# Exploring a nanobody's interface with L-rhamnose mutarotase

Target, L-rhamnose mutarotase: MQRYGQIIKIKKEKIEEYKELHTKPYEGVCEMIKECNIQNYSIYLFGEYLFAYFEYIGADFEADMAKMARDESTQKWWKVTDPCQISLGYAGQKWLNMEEVFHLD

Starting nanobody, numbered sequentially rather than by an antibody scheme: EVQLVESGGGVVQPGRSLRLSCAASGFEIKYAWMHWVRQAPGKGLEWIGNIDNNGNTNYNPSLKSLVTISRDDSTNTLYLQMNSLRAEDTAIYYCARSYPWIGGEIYWGKGTLVTVSS

A model of the two together, with the target as the first chain:
């Protein structure tokens, strides 16, 4: 199992839209996340930043991310969520991985 | 296996144009965000631009008039067209991949050197 903590910036004017979208994600999106071996997925908001936590329990993260990227429901979902976010990555990447500094089972 | 292989670099005279290629394997570029980034000698990384999974291009404002990014989904290849090259465009040019949401790691190519010299 691998743990991921991620951060991204959100556009101030899109915060309410983003929250509303996540009250009922598009059909098939959550199922694809589970099919890609992701569990305990949470997104938190503080100020103009979003923090995500999830656990990956699969054997091949690259293959699972490629499967998610090809999924039609997921692509449709990203078309509405991407405009809400501001990339923090140097090369325009969306979410940045954060360093884990403490873990307790 | 994911691979990104840049090509088309070399020595070119100032004022000329150059097209770089990035051949991708192990994934389909049409589902990813594809980027061009360069690093001049002794400098930090400079983002040139990208093409997103919807086909939209975004450019570094300082380079927008000089570059064009495109892709060919049938050959899984990303392109960078550079025009009116100057000595300051001498750099190693990298292509890179990211995904819009989860899997936020960026995968880097090996780079191709462009030298602009009279």
């Amino acid at each position: 199992m691998q743990r991921y903590g991620q951060i991204i910036k959100i556009k101030k004017e899109k915060i309410e839209e983003y929250k509303e979208l996540h009250t009922k994600p598009y059909e098939g999106v959550c199922e694809m996340i589970k099919e890609c071996n992701i569990q305990n997925y949470s997104i938190y908001l503080f100020g103009e930043y979003l923090f995500a936590y999830f656990e990956y329990i699969g054997a091949d993260f690259e293959a699972d991310m490629a499967k998610m990227a090809r999924d039609e429901s997921t692509q449709k979902w990203w078309k509405v969520t991407d405009p809400c976010q501001i990339s923090l990555g140097y090369a325009g990447q969306k979410w940045l991985n954060m360093e884990e500094v403490f873990h307790l089972d | 296996e994911v691979q990104l292989v840049e090509s088309g670099g070399g020595v070119v005279q100032p004022g000329r144009s150059l097209r770089l290629s990035c051949a991708a394997s192990g994934f389909e570029i049409k589902y990813a965000w594809m980027h061009w980034v360069r690093q001049a000698p002794g400098k930090g990384l400079e983002w040139i631009g990208n093409i997103d999974n919807n086909g939209n291009t975004n450019y570094n404002p300082s380079l927008k008039s000089l570059v064009t990014i495109s892709r060919d989904d049938s050959t899984n290849t990303l392109y960078l067209q550079m025009n009116s090259l100057r000595a300051e465009d001498t750099a190693i040019y990298y292509c890179a991949r990211s995904y819009p949401w989860i899997g936020g790691e960026i995968y880097w190519g090996k780079g191709t050197l462009v030298t602009v010299s009279s």

Every structure and outcome here reflects a prediction model's view of the interface, not a laboratory measurement.

## 1. N53P and Y99R

The first candidate, carrying N53P and Y99R, ranked lower than the start, which remained the working design. Binder Y99, in CDR3, had rested against target M65 and A69, and now the model could not place the nanobody reliably. Arginine may suit that nonpolar patch poorly, though the CDR2 proline could also be responsible.

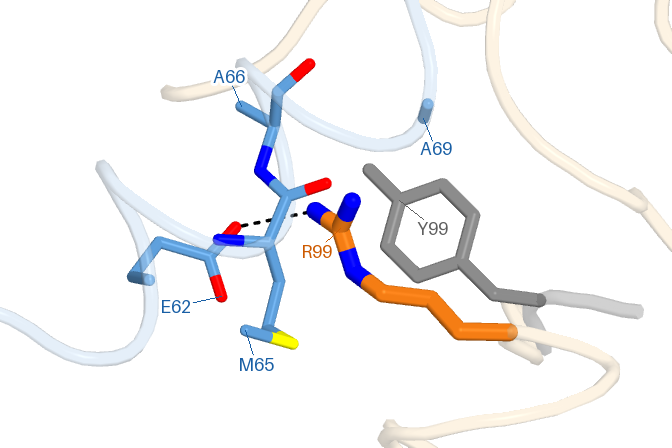
Y99R is shown with the old side chain in gray, the new in orange, and target E62, M65, A66 and A69 in blue. Only one of the repeated predictions is pictured each time, with dashes for its possible hydrogen bonds; a bond that most other predictions lack is treated as absent in the text.

## 2. R97M and P100W

R97M and P100W, both in CDR3, left the ranking essentially unchanged and were not kept. Methionine gave up the salt bridge to target E62. Tryptophan retained proline's contact with target W78, reached K94, and added hydrogen bonds to D82 and, backbone to backbone, W95. Gain and loss may have cancelled.

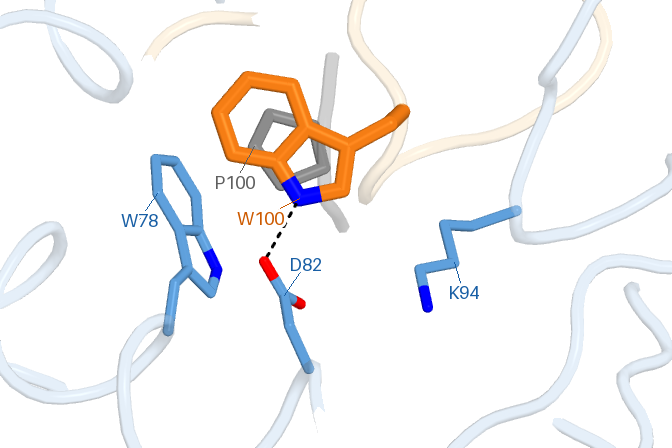
P100W is shown with target W78, D82 and K94.

## 3. I102P and E105Q

With I102P and E105Q in CDR3, the modelled interface improved, giving a new working design. Proline lost isoleucine's contact with target I38 but kept F54, M65 and M68, and its backbone hydrogen-bonded to Q6. Glutamine only grazed target N97, glutamate's former hydrogen-bond partner. Proline may have stiffened the loop in a useful shape, but neither replacement was tested alone.

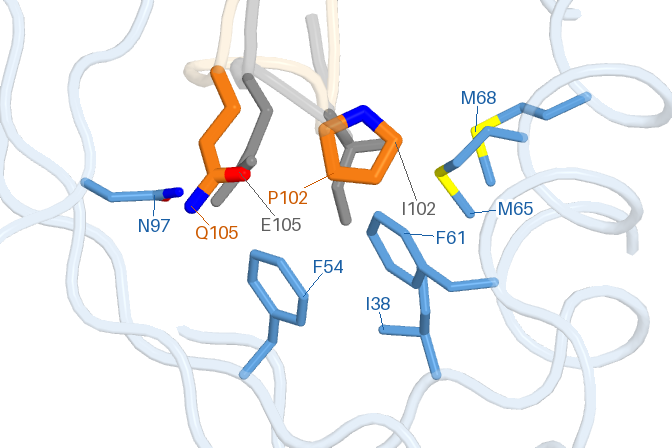
I102P and E105Q appear with target I38, F54, F61, M65, M68 and N97.

## 4. S98E and I106L

The calculation favored S98E with I106L, and both CDR3 replacements were carried forward. Where serine had no steady partner, glutamate lay against target Q93 and K94 and hydrogen-bonded to the latter's backbone. Leucine, like isoleucine, touched target Q93. Glutamate's longer reach plausibly helped offset the hydrogen bonds lost from binder H35 and P102.

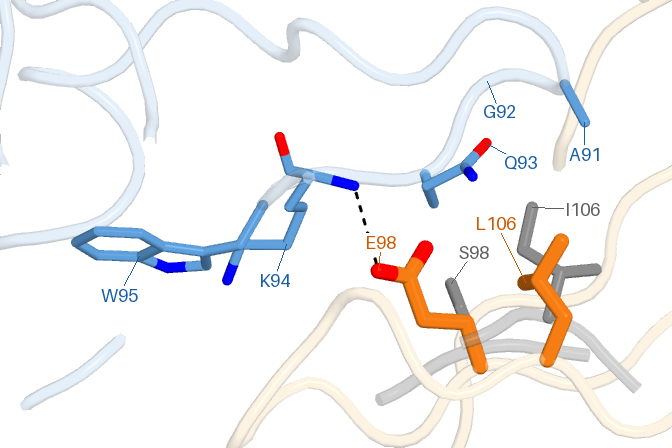
S98E and I106L are drawn beside target A91 through W95.

## 5. E28D, A32V and W101F

E28D, A32V and W101F were together predicted to boost binding, and all joined the working design. Neither new CDR1 residue, D28 or V32, made steady contact. In CDR3, phenylalanine lost tryptophan's hydrogen bond to target Y41 but nestled among I38, Y41, F54, M65, M68 and W78. Binder Y99 gained a hydrogen bond to target E62, and binder P102 regained its bond to target Q6. The smaller ring may fit this hydrophobic pocket better, although its contribution was not isolated.

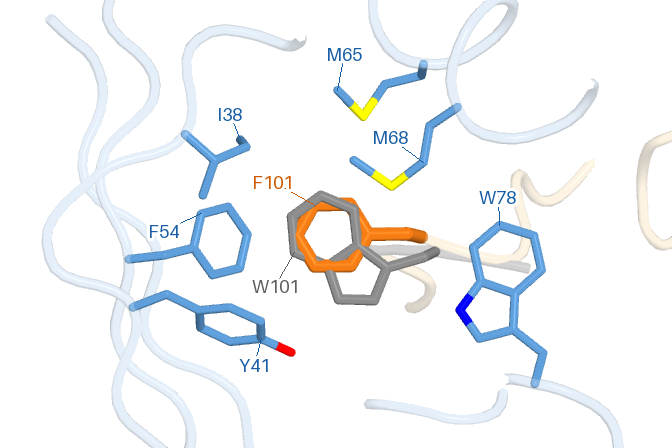
W101F is shown among target I38, Y41, F54, M65, M68 and W78.

## 6. E98D and G104Y

The candidate with E98D and G104Y ranked far lower and was dropped. Aspartate preserved glutamate's contacts with target Q93 and K94. Glycine had brushed target Q93, W95 and N97, whereas tyrosine skimmed F61, E62 and M65, and binder Y99 lost its hold on target E62. A bulky ring replacing flexible glycine may have disturbed CDR3.

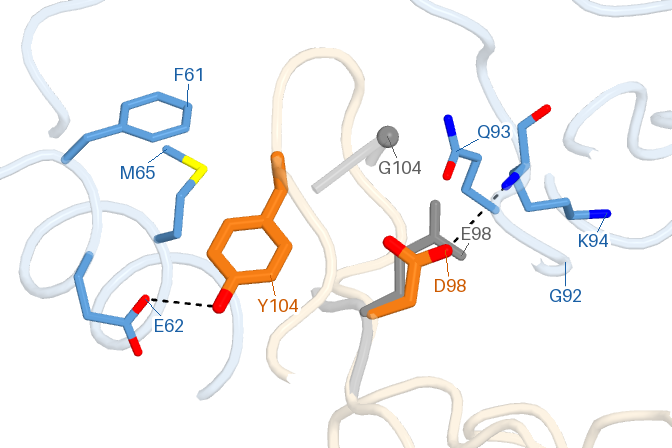
G104Y and E98D appear with target F61, E62, M65, Q93 and K94, the old binder overlaid on the new pose.

## 7. Y99M and G104K

Y99M with G104K was strongly disfavored by the calculation and set aside. No dependable binding arrangement emerged. Methionine lacks the hydroxyl and ring with which tyrosine had engaged target E62, M65, A66 and A69, while lysine added bulk and charge in place of glycine. Either could have mattered.

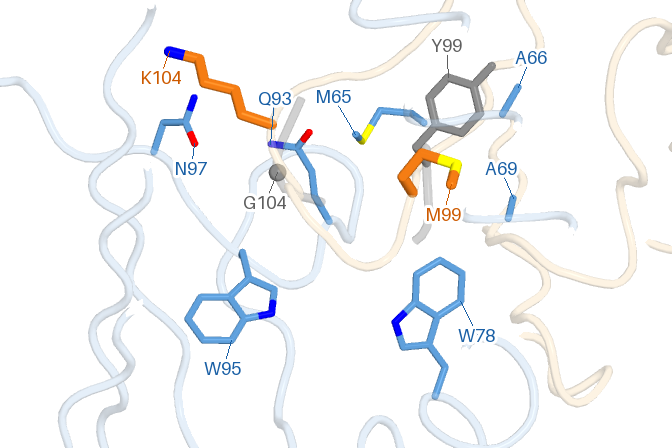
Y99M and G104K are shown with target M65, A66, A69, W78, Q93, W95 and N97.

## 8. N54E and Y99V

The modelled interface deteriorated sharply with N54E and Y99V, so the working design stood. In CDR2, glutamate touched target K79 as asparagine had. Valine contacted target M65 and W78 but lost E62, A66 and A69, and binder P102 lost its bond to target Q6. Valine was probably too short to span the helix surface that tyrosine covered.

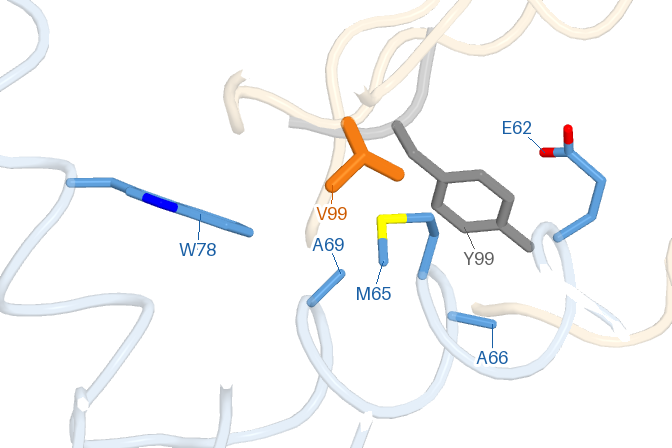
Y99V is drawn with target E62, M65, A66, A69 and W78.

## 9. R97L and L106N

R97L and L106N were predicted to diminish binding greatly and were discarded. The nanobody's position became uncertain. Leucine cannot reproduce arginine's salt bridge to target E62, and polar asparagine may pack less well than leucine against target Q93.

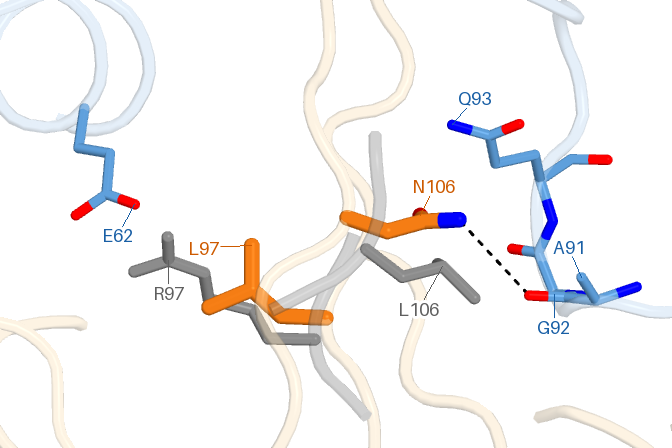
L106N and R97L appear with target E62, A91, G92 and Q93.

## 10. Y31W, W33K and L106Y

Combining Y31W, W33K and L106Y gave a candidate that ranked lower and was not adopted. In CDR1, W31 kept tyrosine's contacts with target A69 and R70 and added a backbone hydrogen bond to Q75. Binder K33 traded packing against target K94 for a salt bridge to D82. Binder Y106 stayed against target Q93 and bonded to the A91 and Q93 backbones. These gains do not explain the result, though framework residues H35 and W108 lost packing against the target loop.

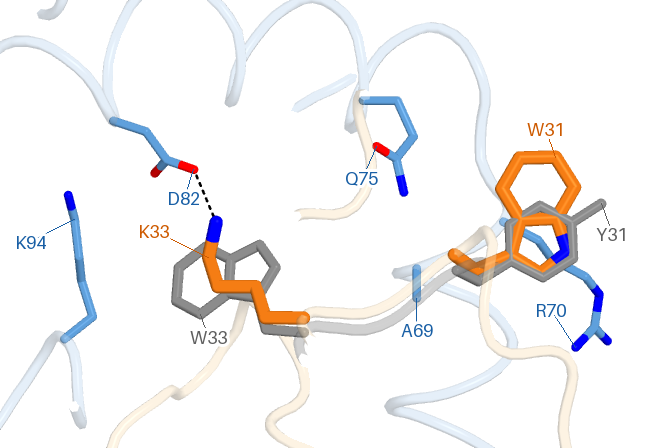
Y31W and W33K are shown with target A69, R70, Q75, D82 and K94.

## 11. P102F and L106I

The calculation heavily disfavored P102F with L106I, and neither was retained. Isoleucine still touched target Q93, and phenylalanine kept proline's contacts with target F54, F61 and M65. However, binder positions 102 and 103 both lost their backbone hydrogen bonds to target Q6, suggesting that loop shape mattered more than hydrophobic bulk.

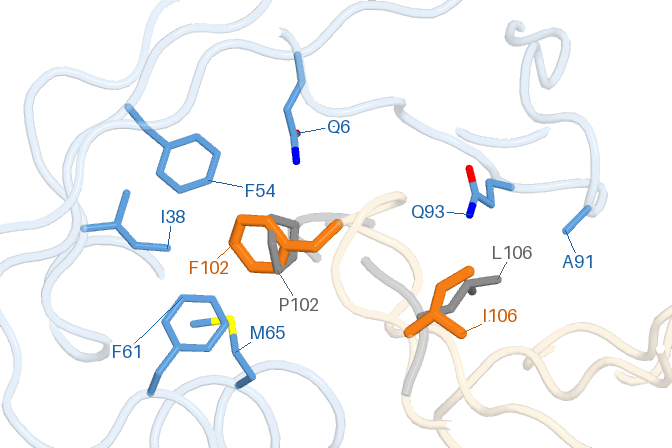
P102F and L106I are drawn with target Q6, F54, F61, M65 and Q93.

## 12. Y31K and Y99R

Y31K and Y99R made the nanobody much less likely to bind, by the model, and were rejected. The prediction settled on no trustworthy complex. Both tyrosines had lain against the target stretch from E62 to R70. Flexible cations may cover it poorly, and lysine could be repelled by target R70.

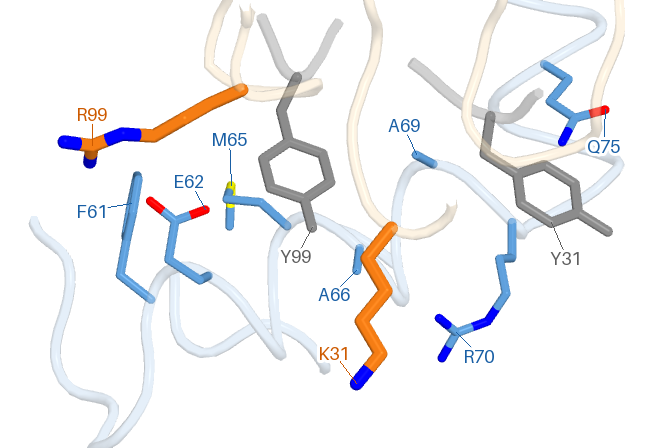
Y99R and Y31K appear with target E62, M65, A66, A69, R70 and Q75.

## 13. N54M, R97Y and F101Y

With N54M, R97Y and F101Y, the candidate ranked far below the working design, which stayed in place. Its contacts could not be assigned reliably. Possible causes include removing the salt bridge to target E62, adding a hydroxyl to the ring that had filled the hydrophobic pocket, and changing the partner of target K79.

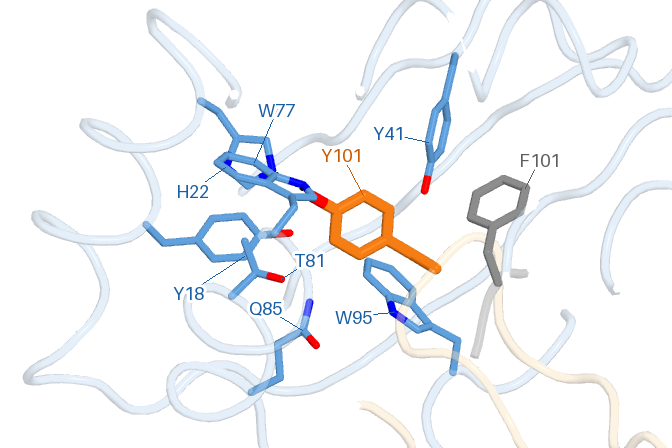
F101Y is shown with target Y18, H22, Y41, W77, T81, Q85 and W95.

## 14. R97G and G103H

Predicted binding diminished steeply with R97G and G103H, which were also left behind. The model found no convincing placement. Glycine removed the charge that had paired with target E62, while histidine may have crowded the turn where binder G103 had bonded to target Q6.

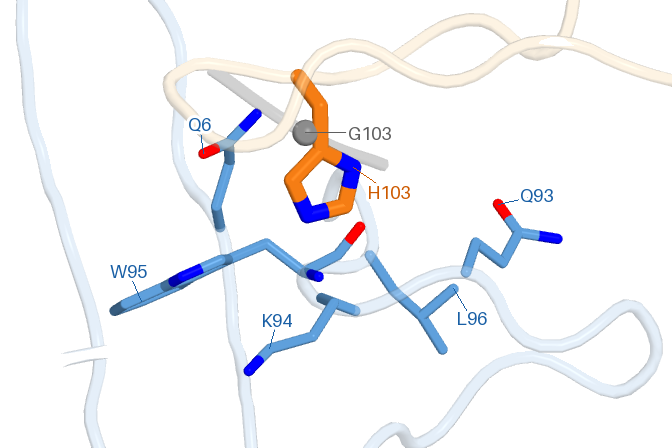
G103H is drawn with target Q6, Q93, K94, W95 and L96.

## 15. F27I and W33F

The CDR1 pair F27I and W33F was disfavored by the calculation and not kept. Isoleucine lost a faint contact with target E62, while binder F33 still lay against target K94. Binder Y99 slipped off target A69, although binder G104 gained a backbone bond to target W95. These small shifts offer no clear explanation.

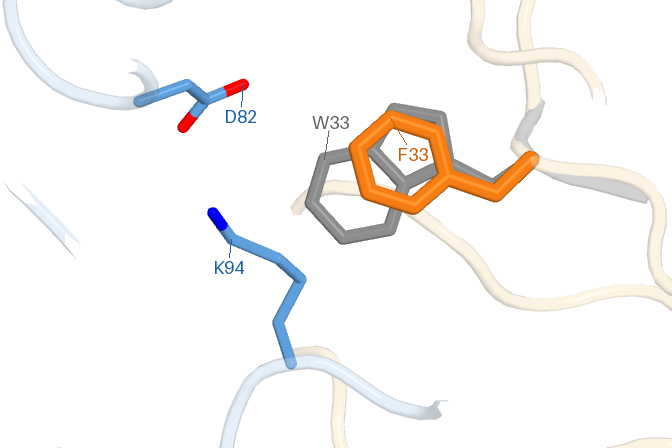
W33F appears beside target D82 and K94.

## 16. E98T, P102R and Q105E

Under E98T, P102R and Q105E, the modelled interface deteriorated markedly, leaving the working design unchanged. Threonine lost glutamate's bond to the target K94 backbone. Arginine reached target Y4 and retained Q6 and F61 but left F54 and M65, and binder G103 lost its bond to target Q6. Binder position 105 still only grazed target N97. Lost hydrogen bonds and a charge beside hydrophobic residues may both have contributed.

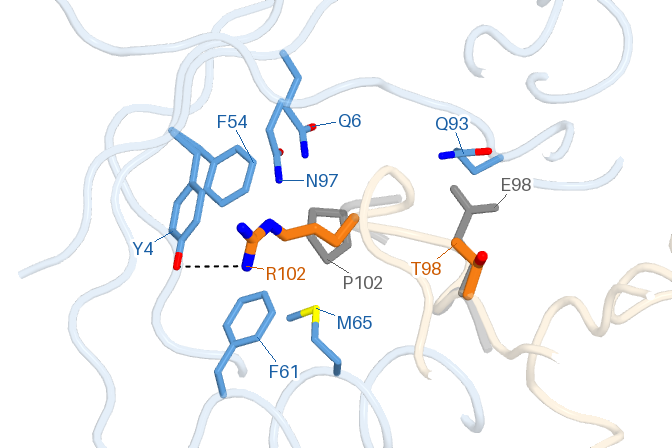
P102R and E98T are shown with target Y4, Q6, F54, F61, M65, Q93 and N97.

## What the predictions favor

The best design came from candidate 5. It carried E28D, A32V, S98E, W101F, I102P, E105Q and I106L, and ranked far higher than the start.

Final sequence: EVQLVESGGGVVQPGRSLRLSCAASGFDIKYVWMHWVRQAPGKGLEWIGNIDNNGNTNYNPSLKSLVTISRDDSTNTLYLQMNSLRAEDTAIYYCAREYPFPGGQLYWGKGTLVTVSS

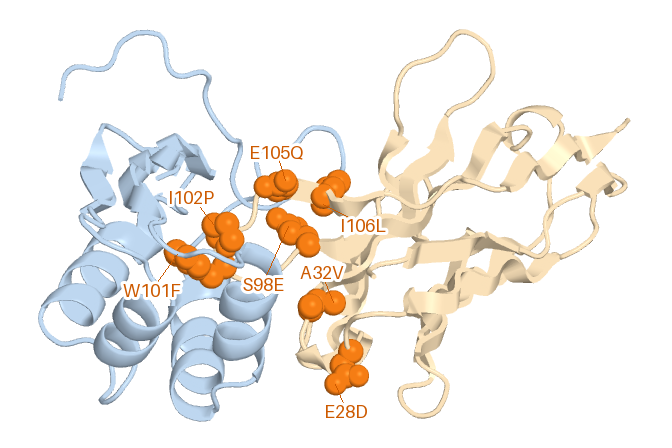
The final complex is shown with the target in pale blue, the binder in pale orange, and side chains that differ from the start as orange spheres.

The predictions favor an interface carried mainly by CDR3. Its core is a nonpolar ring at binder position 101, in the target pocket around Y41, F54, M68 and W78, followed by proline and glycine whose backbones meet target Q6. On one flank, binder Y99 covers the target helix from E62 to A69, with binder R97 supplying a salt bridge and Y31 further aromatic packing. On the other, binder E98 hydrogen-bonds to the target K94 backbone, while binder W33 and L106 lay nonpolar surface against that loop.

Because replacements came in groups, cautions about single positions remain inferences. The predictions argue against replacing binder Y99, enlarging G103 or G104, or putting a bulky or charged residue at 102. Losing binder R97 was tolerated only with methionine there and P100W alongside. New polar contacts did not guarantee a higher rank, so the calculations favor preserving the existing packing and loop shape.